The target was a bacterial DUF4440 domain-containing protein, or possibly one domain of it: MKKAILLAAIAATTACTSLHVPPSNAELKQQVADTERAFAGTMAKRDHQAFVTFLADETIFYSGSKALRGKDTVAAEWKAFYEKPEAPFSWEPDQVEVLDSGTLAHSSGPVRDPQGKVTARFNSVWRLEAPGKWRIVFDKGERVCDCKKQ

The starting binder was a nanobody: EVQLVESGGGLVQPGGSLRLSCAASGRTFSINTMAWYRQAPGKGRELVAGINIYSVTYYADSVKGRFTISRDNAKNTLYLQMNSLRPEDTAVYYCAAATGYFFAPHVVTEEDYDYWGQGTLVTVSS

Predicted complex (target, then binder):
Amino acid sequence: MKKAILLAAIAATTACTSLHVPPSNAELKQQVADTERAFAGTMAKRDHQAFVTFLADETIFYSGSKALRGKDTVAAEWKAFYEKPEAPFSWEPDQVEVLDSGTLAHSSGPVRDPQGKVTARFNSVWRLEAPGKWRIVFDKGERVCDCKKQ
Amino acid sequence: EVQLVESGGGLVQPGGSLRLSCAASGRTFSINTMAWYRQAPGKGRELVAGINIYSVTYYADSVKGRFTISRDNAKNTLYLQMNSLRPEDTAVYYCAAATGYFFAPHVVTEEDYDYWGQGTLVTVSS
């Protein structure tokens, strides 16, 4: 009699503690920051195939005012950046926000030349496609002023 | 606010070489992409070569292997080394600069360039 009641109470508390808890907004921000760093890591490692795995099928990358539409187009246009042994640029995120829905995120940060000079800021929009799996759906860079500030 | 001035044009025999220069002045920190265009008499202006701030280059098929574009960001100068020149290379050569942030050189069109030089004449003739 008493042993069956204890098993039912333990099972109920165990079932309530860990199942069906979605990641917090802070946990999702960390996932996106780590995803962006891994994405930037493909450039440092000269790994174009890995770069392609981060692309959503319908991704849009801007080059100036022009939209490069679709994974195959973006992969083809970005291949040139991976061909030489030295990476032509690097980037890292310094801003990440995730929608309250947890379905979309925006990340941004500096883009640097090989000498470490900031030349642009990137802007990425990431879509959550499976638990822990983010793919880029928009990319747009912005130039930065390299002004001698007075 | 950017001014572009080309130099190095002239008369050269077929098979010869020339080096064009384009000096940029003014707000040159805003330039991300530069190109050489050319216009032969009675023809439209055409892209010869482009280069972005990361030194990723593009060449028209007609000049690939013969021409080399380069830039010196410290001097704000664009170059075009032209080798194995042919009579069909005779044109006015223009330097162009864009402030738009272009990663994909192939998609940059003539309308995307904000600043243009006045041109330098190259004549290839015996």

The site combined target strand residues, including S63, K66, L68 and R143, with helix residues E77, W78 and F81 and loop residues G64, S65, P88 and F89. The nanobody met it mainly through CDR3, with help from CDR2. Numbering runs sequentially along each chain and follows no antibody scheme. All structures and binding effects here were computed rather than measured, so read each as a prediction. Every mutant was built on, and compared with, the best design so far, called the working design.

The first mutant combined F29→D and F102→L, and was predicted to bind less tightly than the starting nanobody. F29 in CDR1 had rested against target D146, and F102 in CDR3 against target S63 and G64. The mutant could not be placed reliably on the target. Losing either aromatic ring may have cost useful packing, but the two effects could not be separated. Neither replacement was kept.

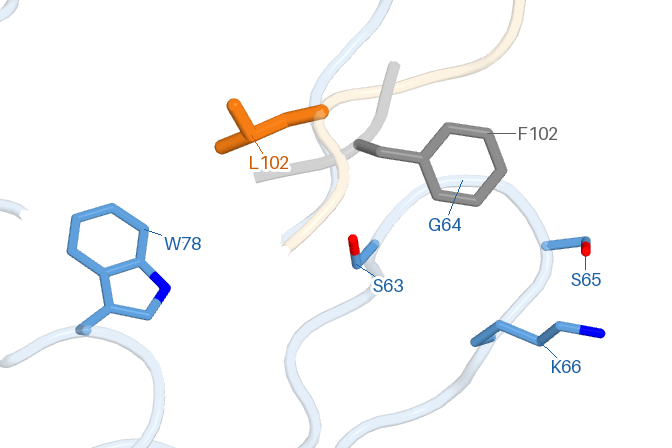
F102→L is shown near target S63, G64 and K66, laid onto the earlier design's pose, with the old side chain gray, the new one orange and target residues blue. The close-ups each come from a single predicted structure, whose polar contacts are dashed; the text follows the consensus of the predictions, so the two can differ.

For T99→N in CDR3, the predicted outcome was essentially no change in affinity. Both threonine and asparagine lay against target R143 and hydrogen-bonded to it through their backbone. A bond made by the main chain can survive a change of side chain, which probably explained the tolerance. T99 stayed.

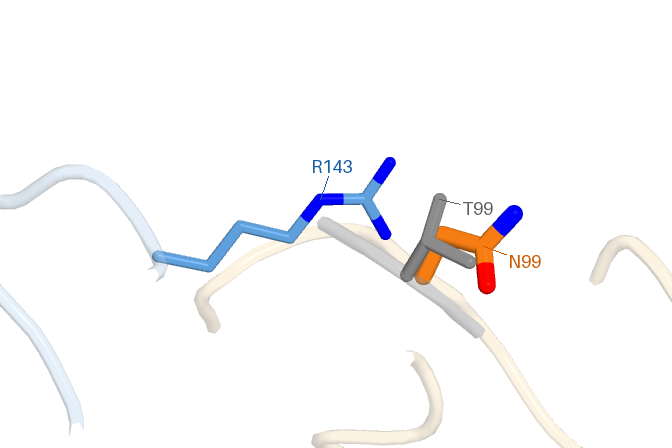
T99→N is shown beside target R143.

With Y54→L in CDR2, modelled binding deteriorated sharply. The tyrosine had packed against target P88, F89 and T119 and formed a hydrogen bond to T119. No dependable pose emerged for the mutant. Leucine is hydrophobic but has neither a flat ring nor a hydroxyl, so this patch may need one or both. Y54 was retained.

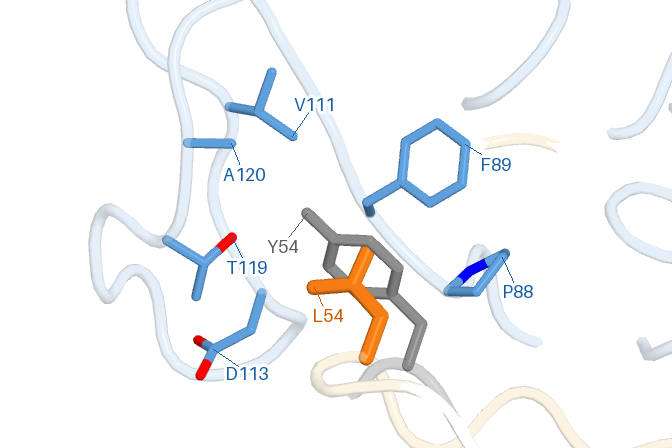
Y54→L is shown among target P88, F89, D113 and T119.

The F103→P replacement in CDR3 severely compromised predicted affinity. F103 had touched target F81 and F89 while its backbone hydrogen-bonded to target S63. The mutant's binding geometry was uncertain, but proline removes the aromatic ring, lacks a backbone NH and restricts the shape of a loop, and any of these could have mattered. It was discarded.

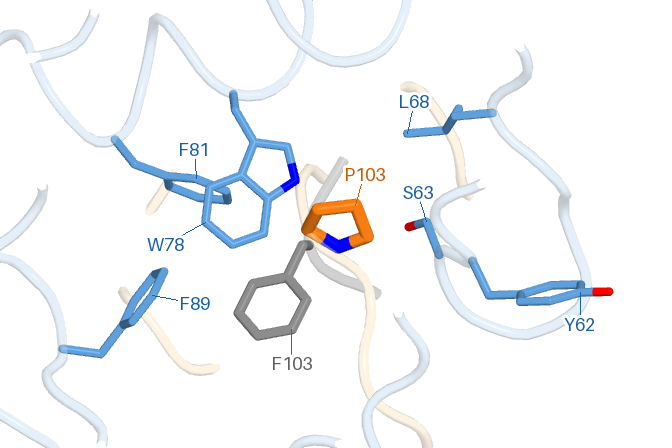
F103→P is laid onto the earlier design's pose near target S63, W78, F81 and F89.

The Y58→N mutant was predicted to bind about as tightly as the working design. Neither residue at this CDR2 position made a lasting contact with the target, consistent with the neutral result. Contacts shifted elsewhere without a clear net effect: binder I31 reached target R143, for example, while binder F29 left target D146. The starting sequence remained the working design.

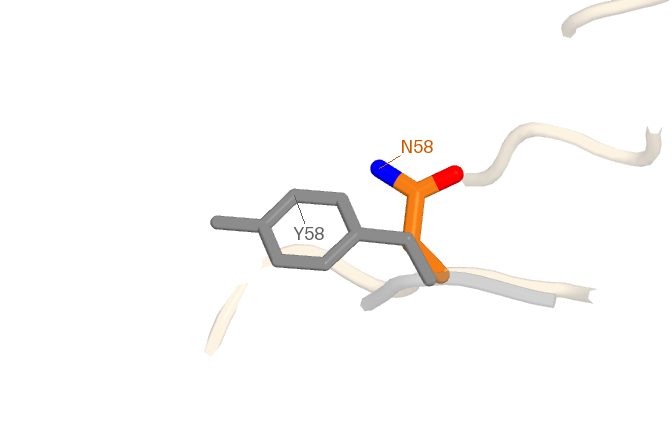
Y58→N is shown with no target residue close enough to be drawn.

For A104→V in CDR3, the prediction was a gain of affinity. Alanine had made a backbone hydrogen bond to target S63 and touched target E77. Valine preserved both and added packing against target S63 and F81, suggesting that its two extra methyl groups filled space that alanine had left open. Among other shifts, binder V56 reached target P88 and binder D112 lost its hydrogen bond to target S65. V104 entered the working design.

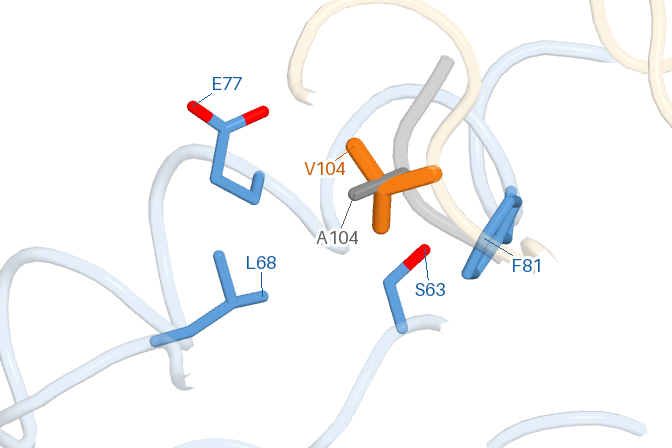
A104→V is shown among target S63, L68, E77 and F81.

With F103→L, binding was expected to improve. In the working design, F103 now lay against target W78 and F81, with its backbone bonded to target S63, and leucine made the same contacts. These therefore did not explain the gain, although a smaller, more flexible hydrophobic side chain may have fitted more comfortably against the two rings. L103 was carried forward alongside V104.

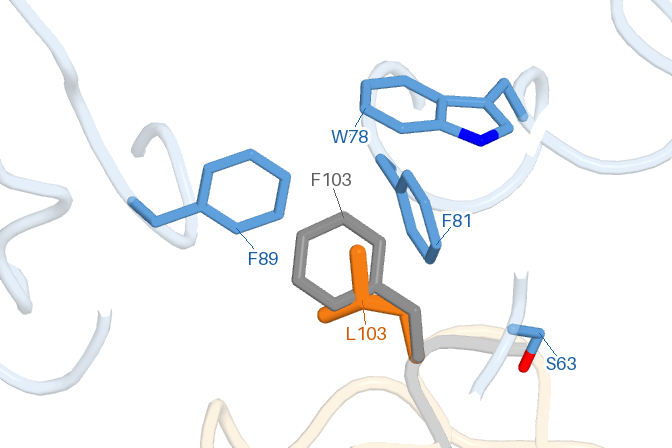
F103→L is shown with target S63, W78, F81 and F89.

The L103→N replacement greatly reduced computed affinity. Asparagine still touched target F81, but lost both the contact with target W78 and the backbone hydrogen bond to target S63. New contacts elsewhere did not compensate. Because asparagine is close to leucine in size, polarity was the likely problem: an amide gives up favorable bonds to water when it sits among aromatic rings. L103 stayed.

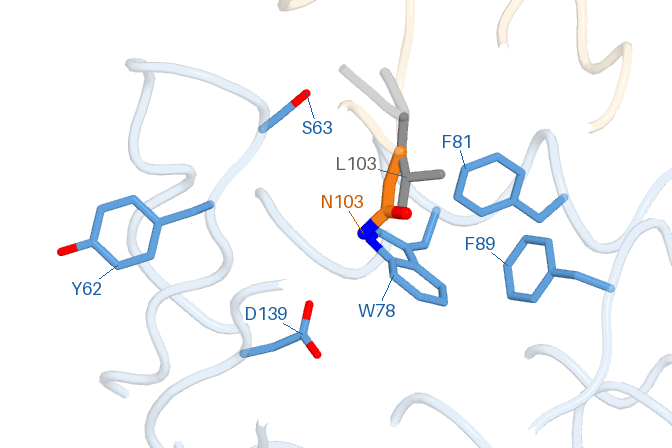
L103→N is shown near target Y62, S63, W78, F81 and F89.

The mutant carrying G100→T and L103→A was predicted to bind far less tightly than the working design. G100 had held no consistent contact, whereas L103 had engaged target S63, W78 and F81. Modelling gave no trustworthy arrangement for the mutant. Alanine may have been too short to reach the aromatic patch, or threonine may have strained the loop, and the pairing left the cause open. Both were dropped.

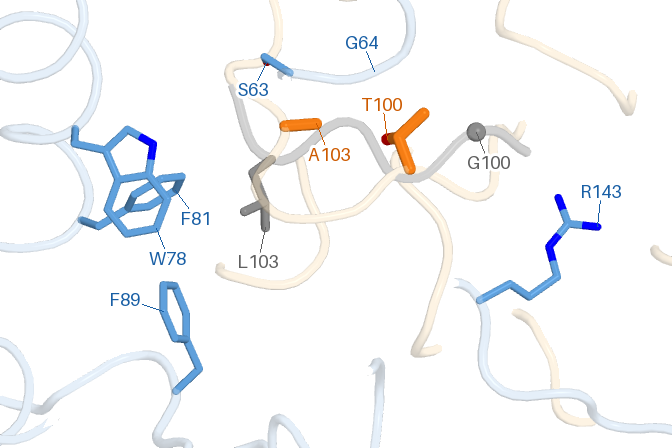
L103→A and G100→T are shown with target S63, G64, W78, F81 and R143.

For G100→W alone, the predicted outcome was a large loss of affinity. The glycine had no stable contact to lose, and the mutant could not be positioned with confidence, so contacts offered no explanation. Tryptophan may simply have been too bulky for this part of CDR3. A position without contacts does not necessarily have room for a large ring, and the replacement was rejected.

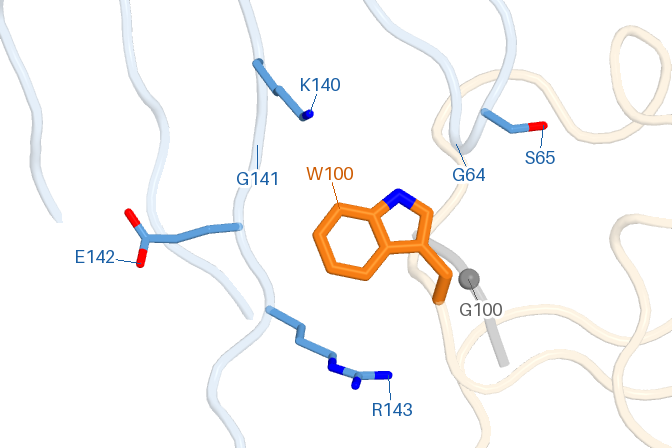
G100→W is shown near target G64, S65, G141, E142 and R143.

With V104→F, modelled binding deteriorated. Phenylalanine kept valine's backbone bond to target S63 and its packing against target S63 and E77, and also touched target L68, W78 and F81. Meanwhile, binder V56 lost contact with target A80 and P88. The ring may have propped CDR2 away from the surface, gaining local contact at the expense of the overall fit. V104 was retained.

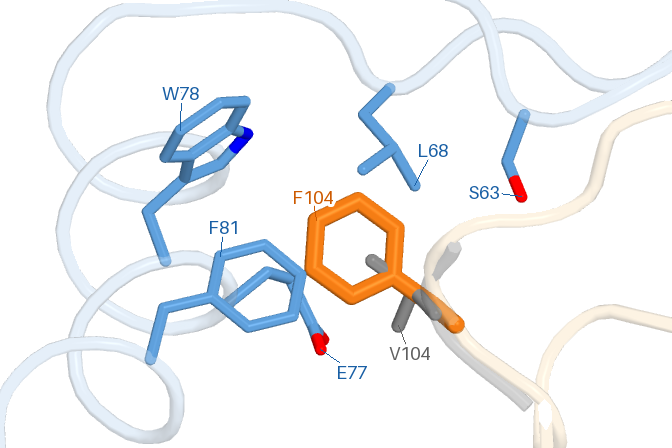
V104→F is shown among target S63, L68, E77, W78 and F81.

The V107→L replacement in CDR3 left predicted affinity about where it was. Valine had touched target K66 and L68, while leucine touched only L68. Binder F102 picked up a contact with target K66, and binder V56 lost one with target A80. These exchanges appeared to balance out, and the working design kept V107.

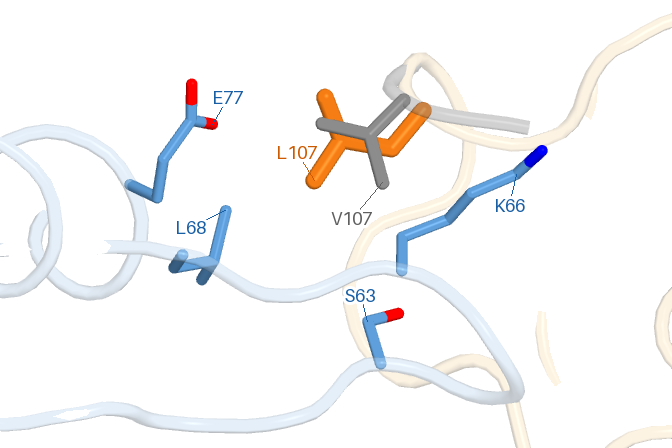
V107→L is shown with target S63, K66, L68 and E77.

The mutant combining I53→H and Y101→S was predicted to bind much less tightly than the working design. I53 in CDR2 had only grazed target T119. Y101 in CDR3 had lain across target A120, G141, E142 and R143, with a main-chain hydrogen bond to the backbone of target G64. No reliable complex was obtained. Removing the broad tyrosine ring seemed the likelier cause, though neither replacement was tested alone. Both were discarded.

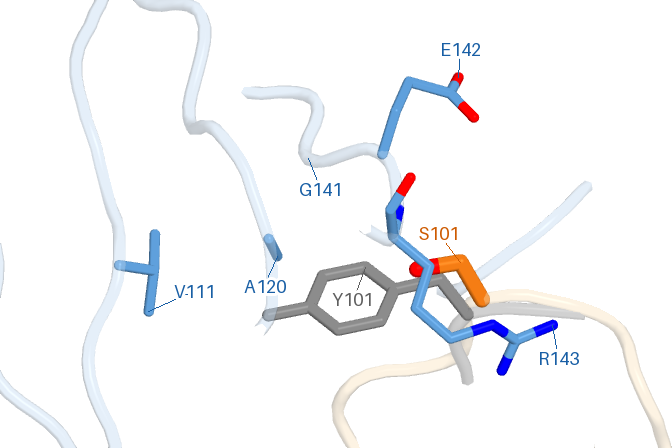
Y101→S is laid onto the earlier design's pose beside target A120, G141, E142 and R143.

For H106→S in CDR3, the computed result was a gain of affinity. Histidine and serine each hydrogen-bonded to target E77. With serine, however, binder F102 gained packing against target K66, and binder V104 against target L68. The small hydroxyl side chain may have satisfied the carboxylate while letting the surrounding loop settle closer. S106 joined the working design.

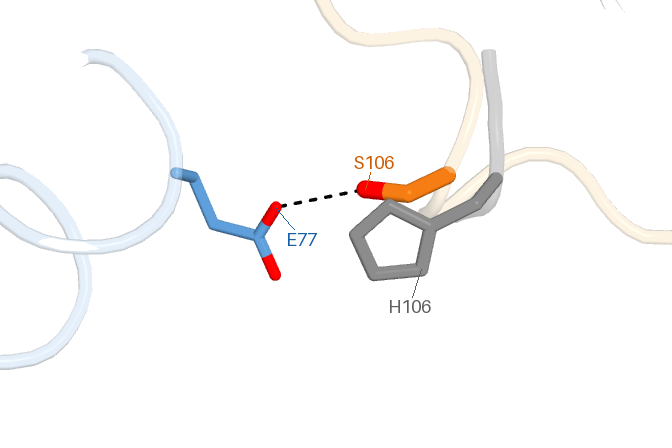
H106→S is shown beside target E77.

With S55→G and G100→E together, binding was predicted to improve. Position 55 in CDR2 only brushed target K84, before and after. G100 had by now formed a backbone hydrogen bond to target R143. Glutamate instead packed against target G64 and S65 and hydrogen-bonded to both the backbone and the side chain of S65, whose NH and hydroxyl are suitable partners for a carboxylate. Target R143 also lost its bond to the backbone of binder T99, but gained a hydrogen bond from binder N32 and packing from binder I53. The glutamate contacts offered a plausible explanation, although a contribution from the more flexible G55 could not be excluded. Both replacements were kept.

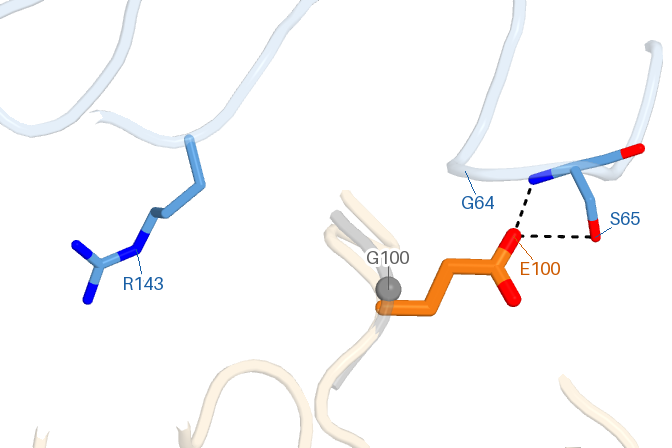
G100→E is shown with target G64, S65 and R143.

The V104→G replacement severely weakened predicted affinity. Valine had been nestled against target S63, L68, E77 and F81, with its backbone bonded to S63, and the mutant had no well-defined placement. Glycine removes the side chain and loosens the backbone, so it probably sacrificed both packing and loop order. Together with the alanine and phenylalanine results, this pointed to a preference for intermediate size. V104 stayed.

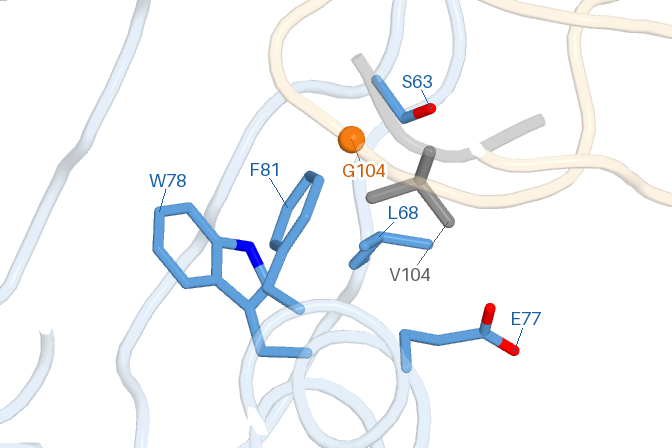
V104→G is shown among target S63, L68, E77, W78 and F81.

The best design overall carried S55→G, G100→E, F103→L, A104→V and H106→S. Its interface was modelled with confidence, and it was predicted to bind far better than the starting nanobody.

Its sequence was: EVQLVESGGGLVQPGGSLRLSCAASGRTFSINTMAWYRQAPGKGRELVAGINIYGVTYYADSVKGRFTISRDNAKNTLYLQMNSLRPEDTAVYYCAAATEYFLVPSVVTEEDYDYWGQGTLVTVSS

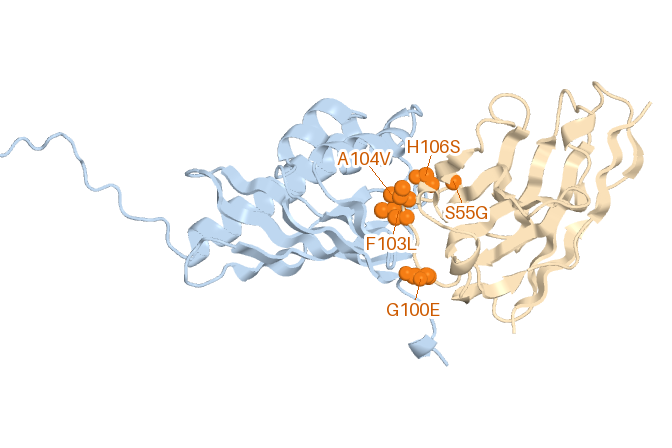
The whole final complex is shown with the target pale blue, the binder pale orange and the side chains that differ from the start as orange spheres.

Against this target, the predictions favored a CDR3 that hydrogen-bonded through its backbone to target S63 and G64 and presented medium-sized hydrophobic side chains to the helix bearing target E77, W78 and F81. Of the residues tried, leucine did best at binder position 103 and valine at 104. They also favored keeping binder Y54 against target P88, F89 and T119. Binder Y101 along target G141 to R143, and binder F102 against target S63 and G64, looked worth preserving too, though that evidence came from paired replacements.

Around this core, the predictions favored a small hydrogen-bonding serine at binder position 106, facing target E77, and a glutamate at 100, facing target S65, which was tested only together with glycine at 55. Binder positions 58, 99 and 107 each tolerated the one replacement tried, without a predicted benefit. The binder choices to avoid were leucine at 54, tryptophan at 100, proline or asparagine at 103, and a residue as small as glycine or as large as phenylalanine at 104.